# Design review: a helical minibinder for a bacterial DNA repair methyltransferase

The target was a bacterial methylated-DNA--protein-cysteine methyltransferase, and the binder was an 83-residue miniprotein. All structures and binding effects described here were computed, and none was measured in a laboratory.

Target sequence: MKFLTTPDYVRFTTPLGPMLAAATDQGICGLWFDGQRHQPDMAAWKQAPQHPLLQQTADFMDAYFAGGKLAFTLPLDLAGGTPFQQAVWQALLQIPPGATTSYGALSHSLGRPSAVRAVAGAVGRNPVSVLVPCHRVLGMDGSLTGYAGGLERKTALLQLEGVRV

Starting design: EREERRARALETIEKIEAGESFSWEDFLELREAAVDLVETGAMTEDEVTEAAAKIYSRSRGPSPYDRFRRMFRLVLARYREER

Folding the sequences together gives this model.
């Protein structure tokens, strides 16, 4: 991940385990479950428990776990991704809670029907778990296939959103 | 029906309070029980919120105790809105 400025971060607890949220001056640039795949090296990052956007992120996550179907309106900073990755993550943002898609359908919507593996790779490298809803992408047969935070968490997030898995 | 719901909700919260861990399934059951305990009059909203926050705080993490209370207040508020 290519962070041009050092992010600020906060840790907080959720029913699915501890999470870390990170922000730049442009918006939320990261949200990860502890130990999630592709989590960056945070050694130089600054812990900022009073950061307003990070507090709002944790508050949104509390509300999400309380009810599951909230619209997310806080600013995101996805600029650390390649143009291809950013396009994939933007397409994920269009999938509402309670809905799912397939990797193939997502690839088709991006005008890249033959690039399903590359799209799946970008989905798995999503830096902002839950808010950029990569957990809503399934295999064509409805299988979970994979999730950077683990399949148990993917199941739980979909269950919370009213998707039968 | 109302008394059976109340009894089941009380049994659920007692079972979860007695446990050593707090699973995702425990969280889902606690959310449902919290609504039932308030709706049947077995506990006030403040009592349920505090009890749920104590159970939830057993998970190790860096969140302040008030955040746990807030989560369960939101559970109850959303139930009222969706009625």
């Amino acid at each position: 991940m290519k962070f041009l400025t050092t992010p600020d971060y906060v840790r907080f607890t959720t029913p699915l385990g501890p999470m870390l949220a990170a922000a730049t001056d442009q918006g939320i640039c990261g949200l990860w479950f502890d130990g999630q795949r592709h989590q960056p090296d945070m050694a130089a990052w600054k812990q900022a428990p009073q950061h307003p956007l990070l507090q709002q992120t944790a508050d949104f996550m509390d509300a999400y776990f309380a009810g599951g179907k909230l619209a997310f309106t806080l600013p995101l900073d996805l600029a650390g991704g390649t143009p291809f990755q950013q396009a994939v993550w933007q397409a994920l943002l269009q999938i509402p809670p309670g809905a799912t898609t397939s990797y193939g359908a997502l690839s088709h919507s991006l005008g890249r029907p033959s690039a399903v593996r590359a799209v799946a790779g970008a989905v798995g490298r999503n830096p902002v778990s839950v808010l950029v809803p990569c957990h809503r992408v399934l295999g064509m047969d409805g299988s979970l296939t994979g999730y950077a935070g683990g399949l148990e968490r993917k199941t739980a997030l979909l269950q919370l959103e009213g998707v039968r898995v | 029906e109302r008394e059976e719901r109340r009894a089941r909700a009380l049994e659920t919260i007692e079972k979860i309070e007695a446990g050593e861990s707090f699973s995702w399934e425990d969280f889902l059951e606690l959310r449902e029980a919290a609504v039932d305990l308030v709706e049947t009059g077995a506990m006030t909203e403040d009592e349920v919120t505090e009890a749920a926050a104590k159970i939830y705080s057993r998970s190790r993490g860096p969140s302040p105790y008030d955040r746990f209370r807030r989560m369960f207040r939101l559970v109850l508020a959303r139930y009222r809105e969706e009625r």

The starting design met the target mainly through helices 2 and 4. On helix 2, Trp24 and Phe27 covered a nonpolar patch around target Pro15 and Phe65. Helix 4 ran from target Thr13 to Gly67, with its Arg67 and Arg70 facing an acidic patch formed by target Asp59 and Asp62. Each trial was compared with its parent, the best design up to that point.

## The acidic patch and its neighbours

Trial 1 was F27V+R67Q+R70I+R78Q. Phe27 had rested on target Pro15 and Phe65, Arg67 and Arg70 had formed salt bridges to the acidic patch, and Arg78 had lain against target Gly67. Predicted affinity fell sharply, and the binder could not be placed reliably. Losing both positive charge and aromatic bulk was the likely cause, though no single edit could be blamed.

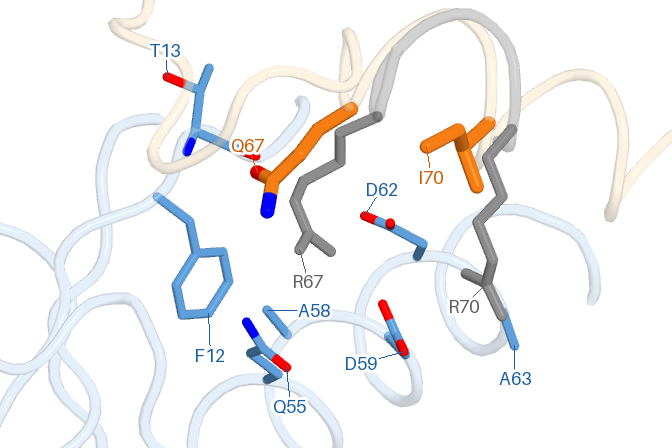
R67Q and R70I near target Asp59 and Asp62, with the variant overlaid on the parent's pose; old side chains are gray, new ones orange and target residues blue. The close-ups each come from a single predicted structure, whose polar contacts are dashed; a bond that most other predictions lack is treated as absent in the text.

In trial 2, Y56W+R67Q, Tyr56 had touched target Pro15 and hydrogen-bonded to the backbone of target Thr14. Arg67 had bridged both target aspartates and bonded to the backbone of target Ala58. Predicted affinity fell, again without a dependable pose. Neutral glutamine cannot form salt bridges, but the bulkier tryptophan may also have interfered.

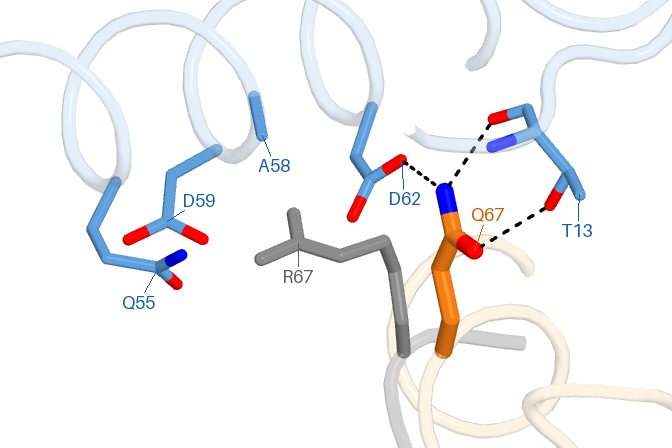
R67Q beside target Ala58, Asp59 and Asp62.

Trial 3 combined R31E+P62V+R67K+R70E. Arg31 had hydrogen-bonded to the backbone of target Phe65, Pro62 had grazed target Thr13, and Arg67 and Arg70 had shared target Asp62. A steep fall in predicted affinity followed, and the pose became uncertain. Lysine kept the charge at 67, but Glu70 probably repelled the acidic patch, and Glu31 could not donate arginine's hydrogen bond.

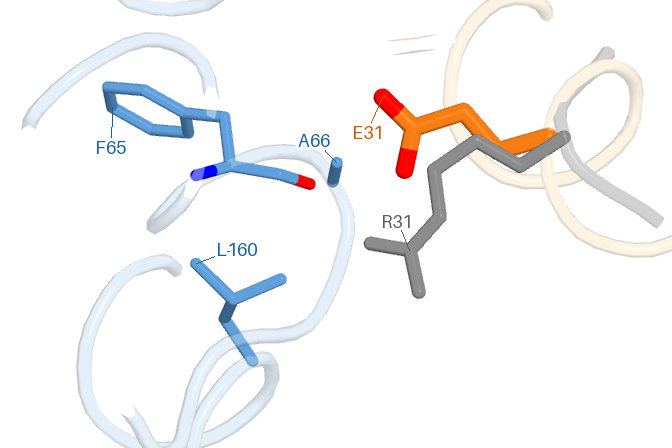
R31E near target Phe65 and Ala66, overlaid on the parent's pose.

Trial 4 made one edit, L74K, where leucine had nestled against target Asp62 and Ala63. Predicted affinity dropped steeply, leaving no trustworthy pose. Despite the nearby aspartate, this arrangement seemed to need leucine's branched, nonpolar surface more than another positive charge.

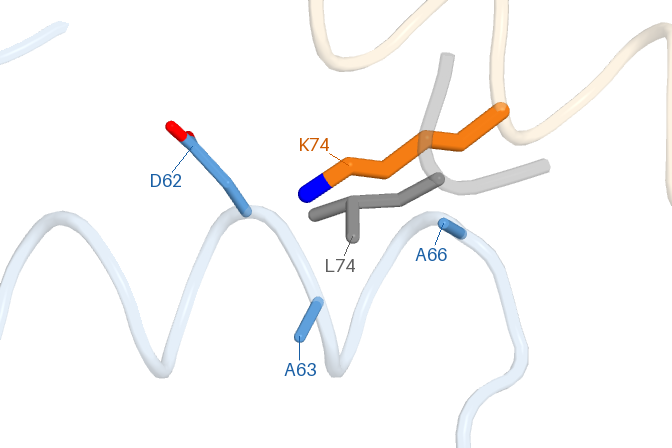
L74K beside target Asp62, Ala63 and Ala66.

## Around target Thr13 and Pro15

Trial 5 was F27S+R31K+P62I+F68L. Phe27 had covered target Pro15 and Phe65, Arg31 had bonded to the latter's backbone, and Phe68 and, faintly, Pro62 had met target Thr13. Predicted affinity fell a long way, and no convincing complex emerged. Removing two aromatic rings plausibly left the target's nonpolar surface poorly covered.

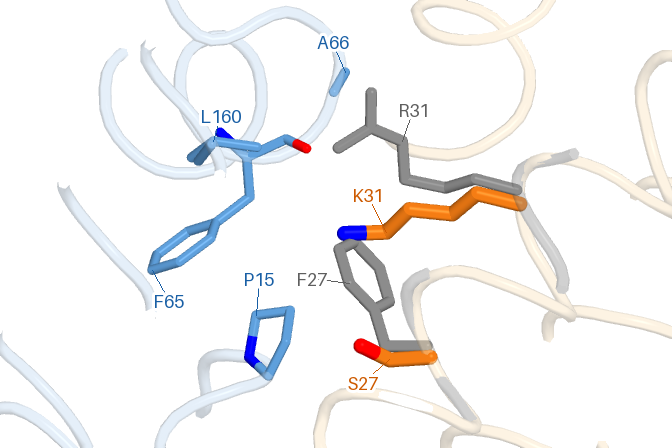
F27S and R31K near target Pro15 and Phe65, overlaid on the parent's pose.

Trial 6 introduced L28T+G61L+P62Q+S63H. Leu28 had brushed target Gln159, Gly61 had made no lasting contact, Pro62 had grazed target Thr13, and Ser63 had hydrogen-bonded to it. Predicted affinity fell. Thr28 and Leu61 stayed clear of the target, while Gln62 and His63 both leaned on its Thr13, with His63 bonding to the backbone. However, Tyr56 lost target Pro15 and Phe68 lost target Thr13, suggesting that the new contacts displaced more useful ones.

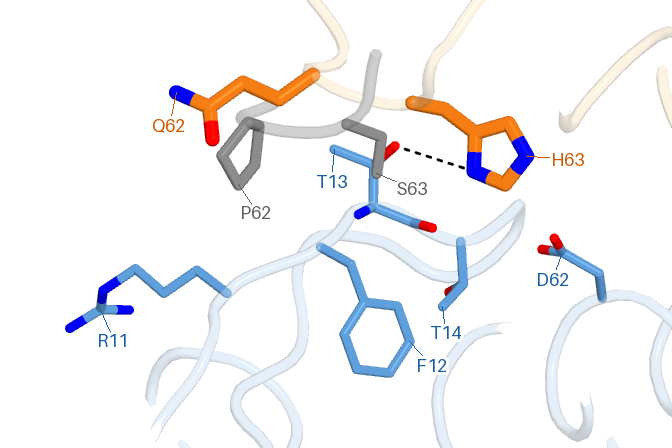
S63H and P62Q around target Thr13.

Trial 7 brought S63E+P64S+M71L+E82S. Ser63 had bonded to target Thr13, Met71 had touched target Pro15, Asp62 and Phe65, and neither Pro64 nor Glu82 had engaged the target. Predicted affinity rose, and this variant became the parent. Ser64 now met target Thr13, Leu71 kept only target Pro15, and Glu63 and Ser82 made no lasting contact. These contacts did not explain the gain, although the less flexible leucine may have helped.

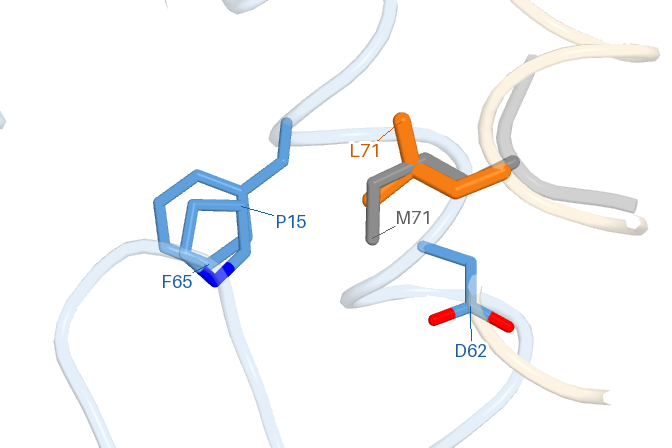
M71L beside target Pro15, Asp62 and Phe65.

## The flanks of the interface

Trial 8 was A9G+W24F+Y56L+L74K. Ala9 had lain outside the interface, Tyr56 had touched target Pro15, and Leu74 had met target Asp62 and Ala63. Trp24 had lain among target Pro15, Leu16, Phe65, Ala156 and Leu160, with a hydrogen bond to target Gln159. Predicted affinity held about level, so the parent stayed.

The binder shifted. Phe24 kept the nonpolar contacts without the hydrogen bond, Leu56 and Phe27 moved to target Ala66, and Leu28 reached target Gln159 and Leu160. Arg31 lost its backbone bond, and Lys74 found no partner. The new packing may have offset the loss of Leu74, which had been so costly alone.

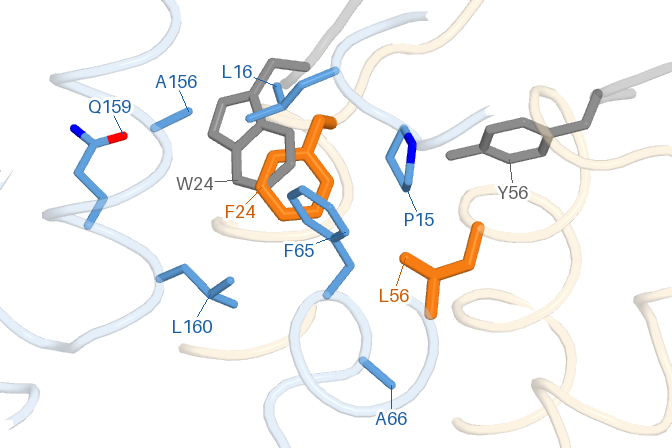
W24F and Y56L with target Pro15, Phe65, Ala66 and Leu160.

Trial 9 paired L74K+R78Q. Leu74 had sat against target Asp62 and Ala63, and Arg78 against target Ala66, Gly67 and Leu70. Predicted affinity fell heavily. Neither new residue held the target, and in the shifted pose Phe27 left target Pro15 and Phe65. New backbone hydrogen bonds from Arg31 and Ser59 evidently did not compensate for releasing this end of helix 4.

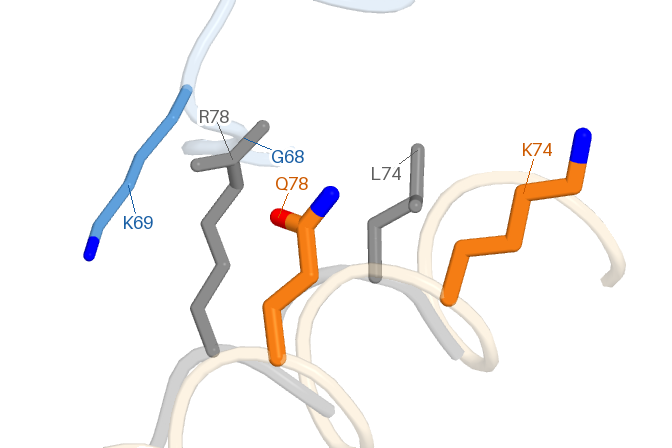
R78Q and L74K near target Gly68 and Lys69, with the old binder overlaid on the new pose.

Trial 10 tested E32Q alone, at a helix 2 position with no lasting target contact. Predicted affinity rose, and the edit was carried forward. Gln32 also stayed off the target, but neighbouring Arg31 gained contact with target Ala66. The effect was probably indirect: removing a negative charge may have freed Arg31 or eased repulsion from the acidic patch.

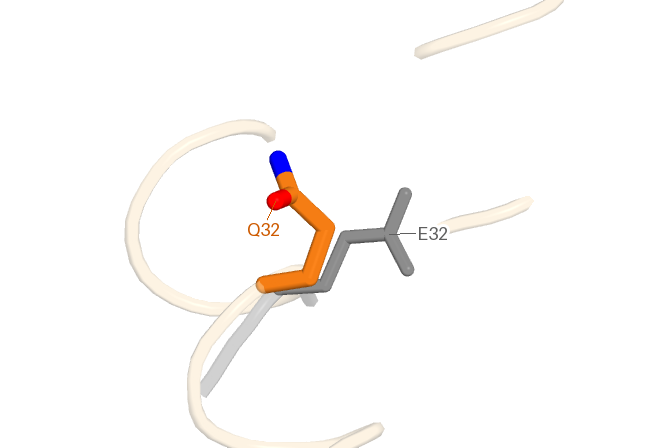
E32Q, with no target residue close enough to be drawn.

## The aromatic centre

Trial 11 was F68H, replacing a ring that by then spanned target Thr13, Thr14 and Pro15. Predicted affinity fell. His68 only skimmed target Thr13, Arg31 and Ser64 lost packing contacts, and Arg67 lost its salt bridge to target Asp59. The smaller, more polar ring apparently covered this stretch poorly and unsettled other contacts.

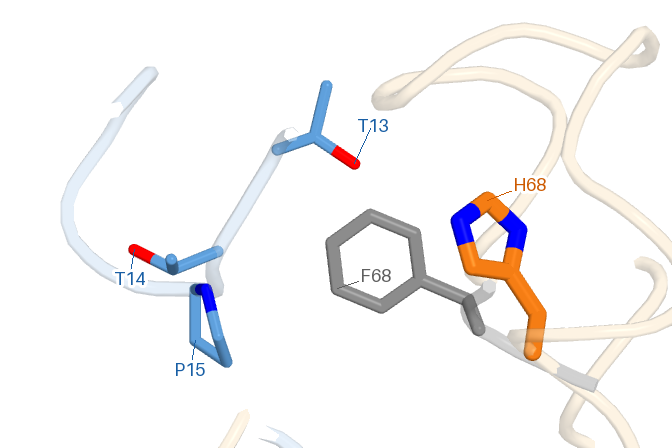
F68H beside target Thr13, Thr14 and Pro15.

Trial 12 combined F27M+R31Y+Y56L+R67N. Phe27 and Tyr56 had shared target Pro15, Phe27 and Arg31 had held target Phe65, and Arg67 had bridged the acidic patch. The variant suffered a large fall in predicted affinity and had no well-defined pose. Short, neutral Asn67 could not replace the salt bridges, though the other edits may have contributed as much.

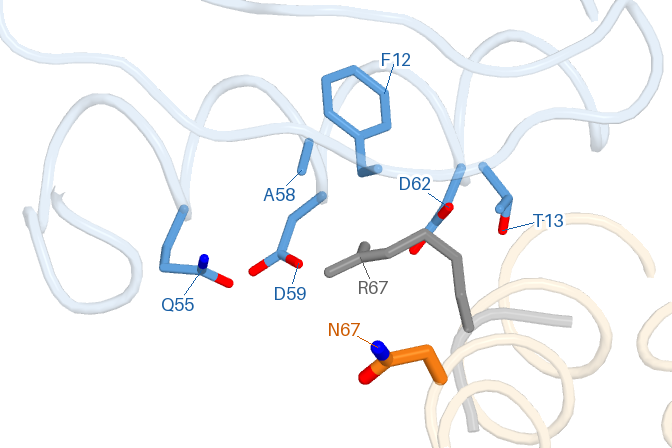
R67N near target Asp59 and Asp62, overlaid on the parent's pose.

Trial 13 was F22L+W24F. Phe22 had sat in a loop off the interface, while Trp24 had filled the nonpolar patch and bonded to target Gln159. Predicted affinity rose, making this the new parent. Leu22 remained off the target, and Phe24 kept target Pro15, Leu16, Phe65 and Ala156 but gave up Gln159 and Leu160. Leu28 gained target Gln159, and Arg67 reached target Thr13 while losing its backbone bond to target Ala58.

As in trial 8, tryptophan's hydrogen bond appeared dispensable. The smaller ring may have let helix 2 settle better, but its effect was not separated from that of F22L.

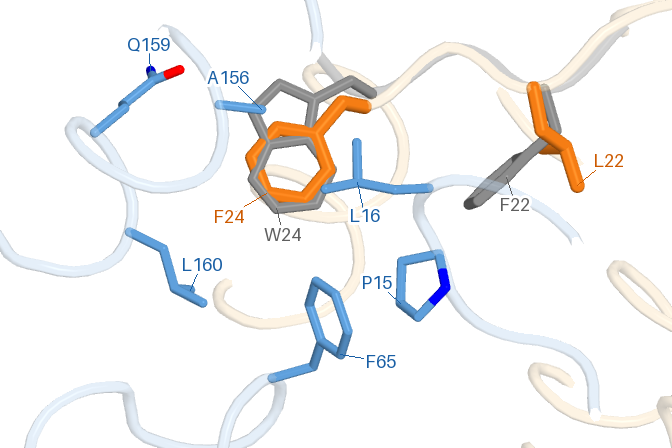
W24F and F22L with target Pro15, Leu16, Phe65, Ala156 and Gln159.

## The target's exposed loop backbone

Trial 14 made R60F+R78I. In the current parent, Arg60 had hydrogen-bonded to the backbone of target Thr14 and Pro15, and Arg78 to that of target Gly67. Predicted affinity fell. Phe60 lay against target Thr13, Pro15 and Gly17, and Ile78 against target Ala66, Gly67 and Gly68, while Arg67 lost its bridge to target Asp59. Nonpolar contact seemed a poor substitute for donating hydrogen bonds to exposed carbonyls.

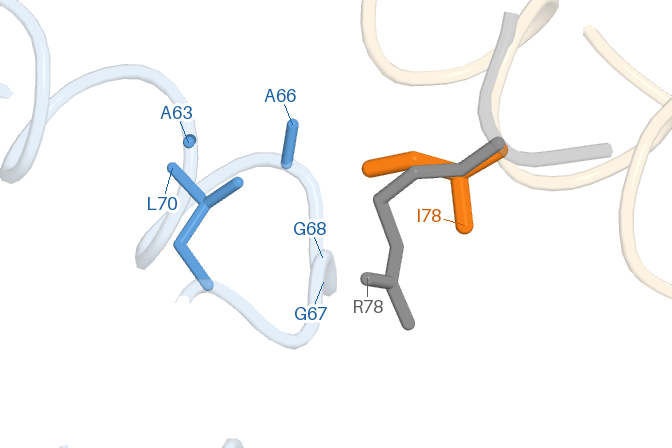
R78I beside target Ala66, Gly67 and Gly68.

Trial 15 was E25V+L28A+R60G+V75N. Leu28 and, lightly, Glu25 had touched target Gln159, Arg60 had bonded to the backbone of target Thr14 and Pro15, and Val75 had met target Ala66. Predicted affinity fell sharply.

Gly60 made no lasting contact, while Asn75 bonded to the backbone of target Ala66. The binder moved, bringing Val25 to target Thr155 and Ala28 to target Ala156 and Leu160. Phe24 abandoned the nonpolar patch for target Glu152 and Arg153, which probably cost more than the new contacts returned.

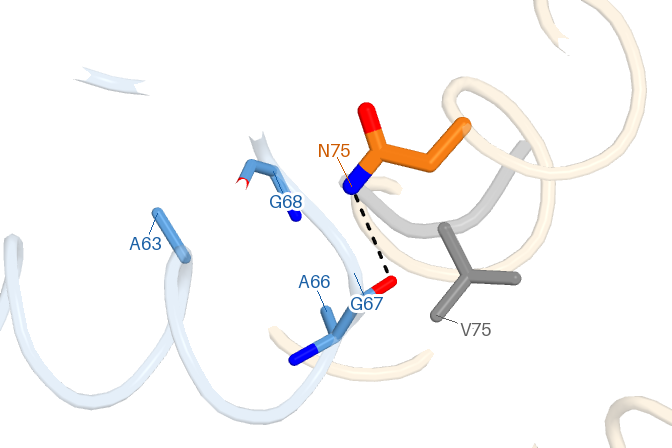
V75N beside target Ala66 and Gly67.

## The resulting design

The best design came from trial 13 and carried F22L+W24F+E32Q+S63E+P64S+M71L+E82S. Its predicted affinity was far above the start's, and its interface was modelled with confidence.

Final design: EREERRARALETIEKIEAGESLSFEDFLELRQAAVDLVETGAMTEDEVTEAAAKIYSRSRGPESYDRFRRLFRLVLARYRESR

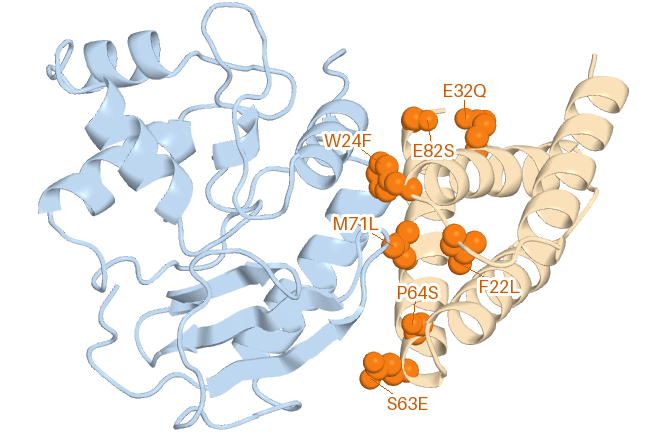
The final complex, with the target pale blue, the binder pale orange and side chains that differ from the start shown as orange spheres.

## What this target wants from a binder

The predictions favored nonpolar cover around target Pro15 and Phe65, supplied by the binder's Phe24, Phe27, Phe68 and Leu71. Leu74 and Val75 extended that cover over target Ala63 and Ala66. The evidence was most direct for Phe68 and Leu74, each of which was edited alone.

Around this centre, the predictions favored arginines: Arg67 and Arg70 for target Asp59 and Asp62, and Arg31, Arg60 and Arg78 for exposed target backbone. Every variant that replaced one of them had lower predicted affinity, though always with other edits present. Beside Arg31, neutral Gln32 was preferred to glutamate.

The changes to avoid, on these predictions, were histidine at 68, lysine at 74 unless the interface was repacked, negative charge facing the acidic patch, and combinations that drew Phe24 off target Pro15 and Phe65.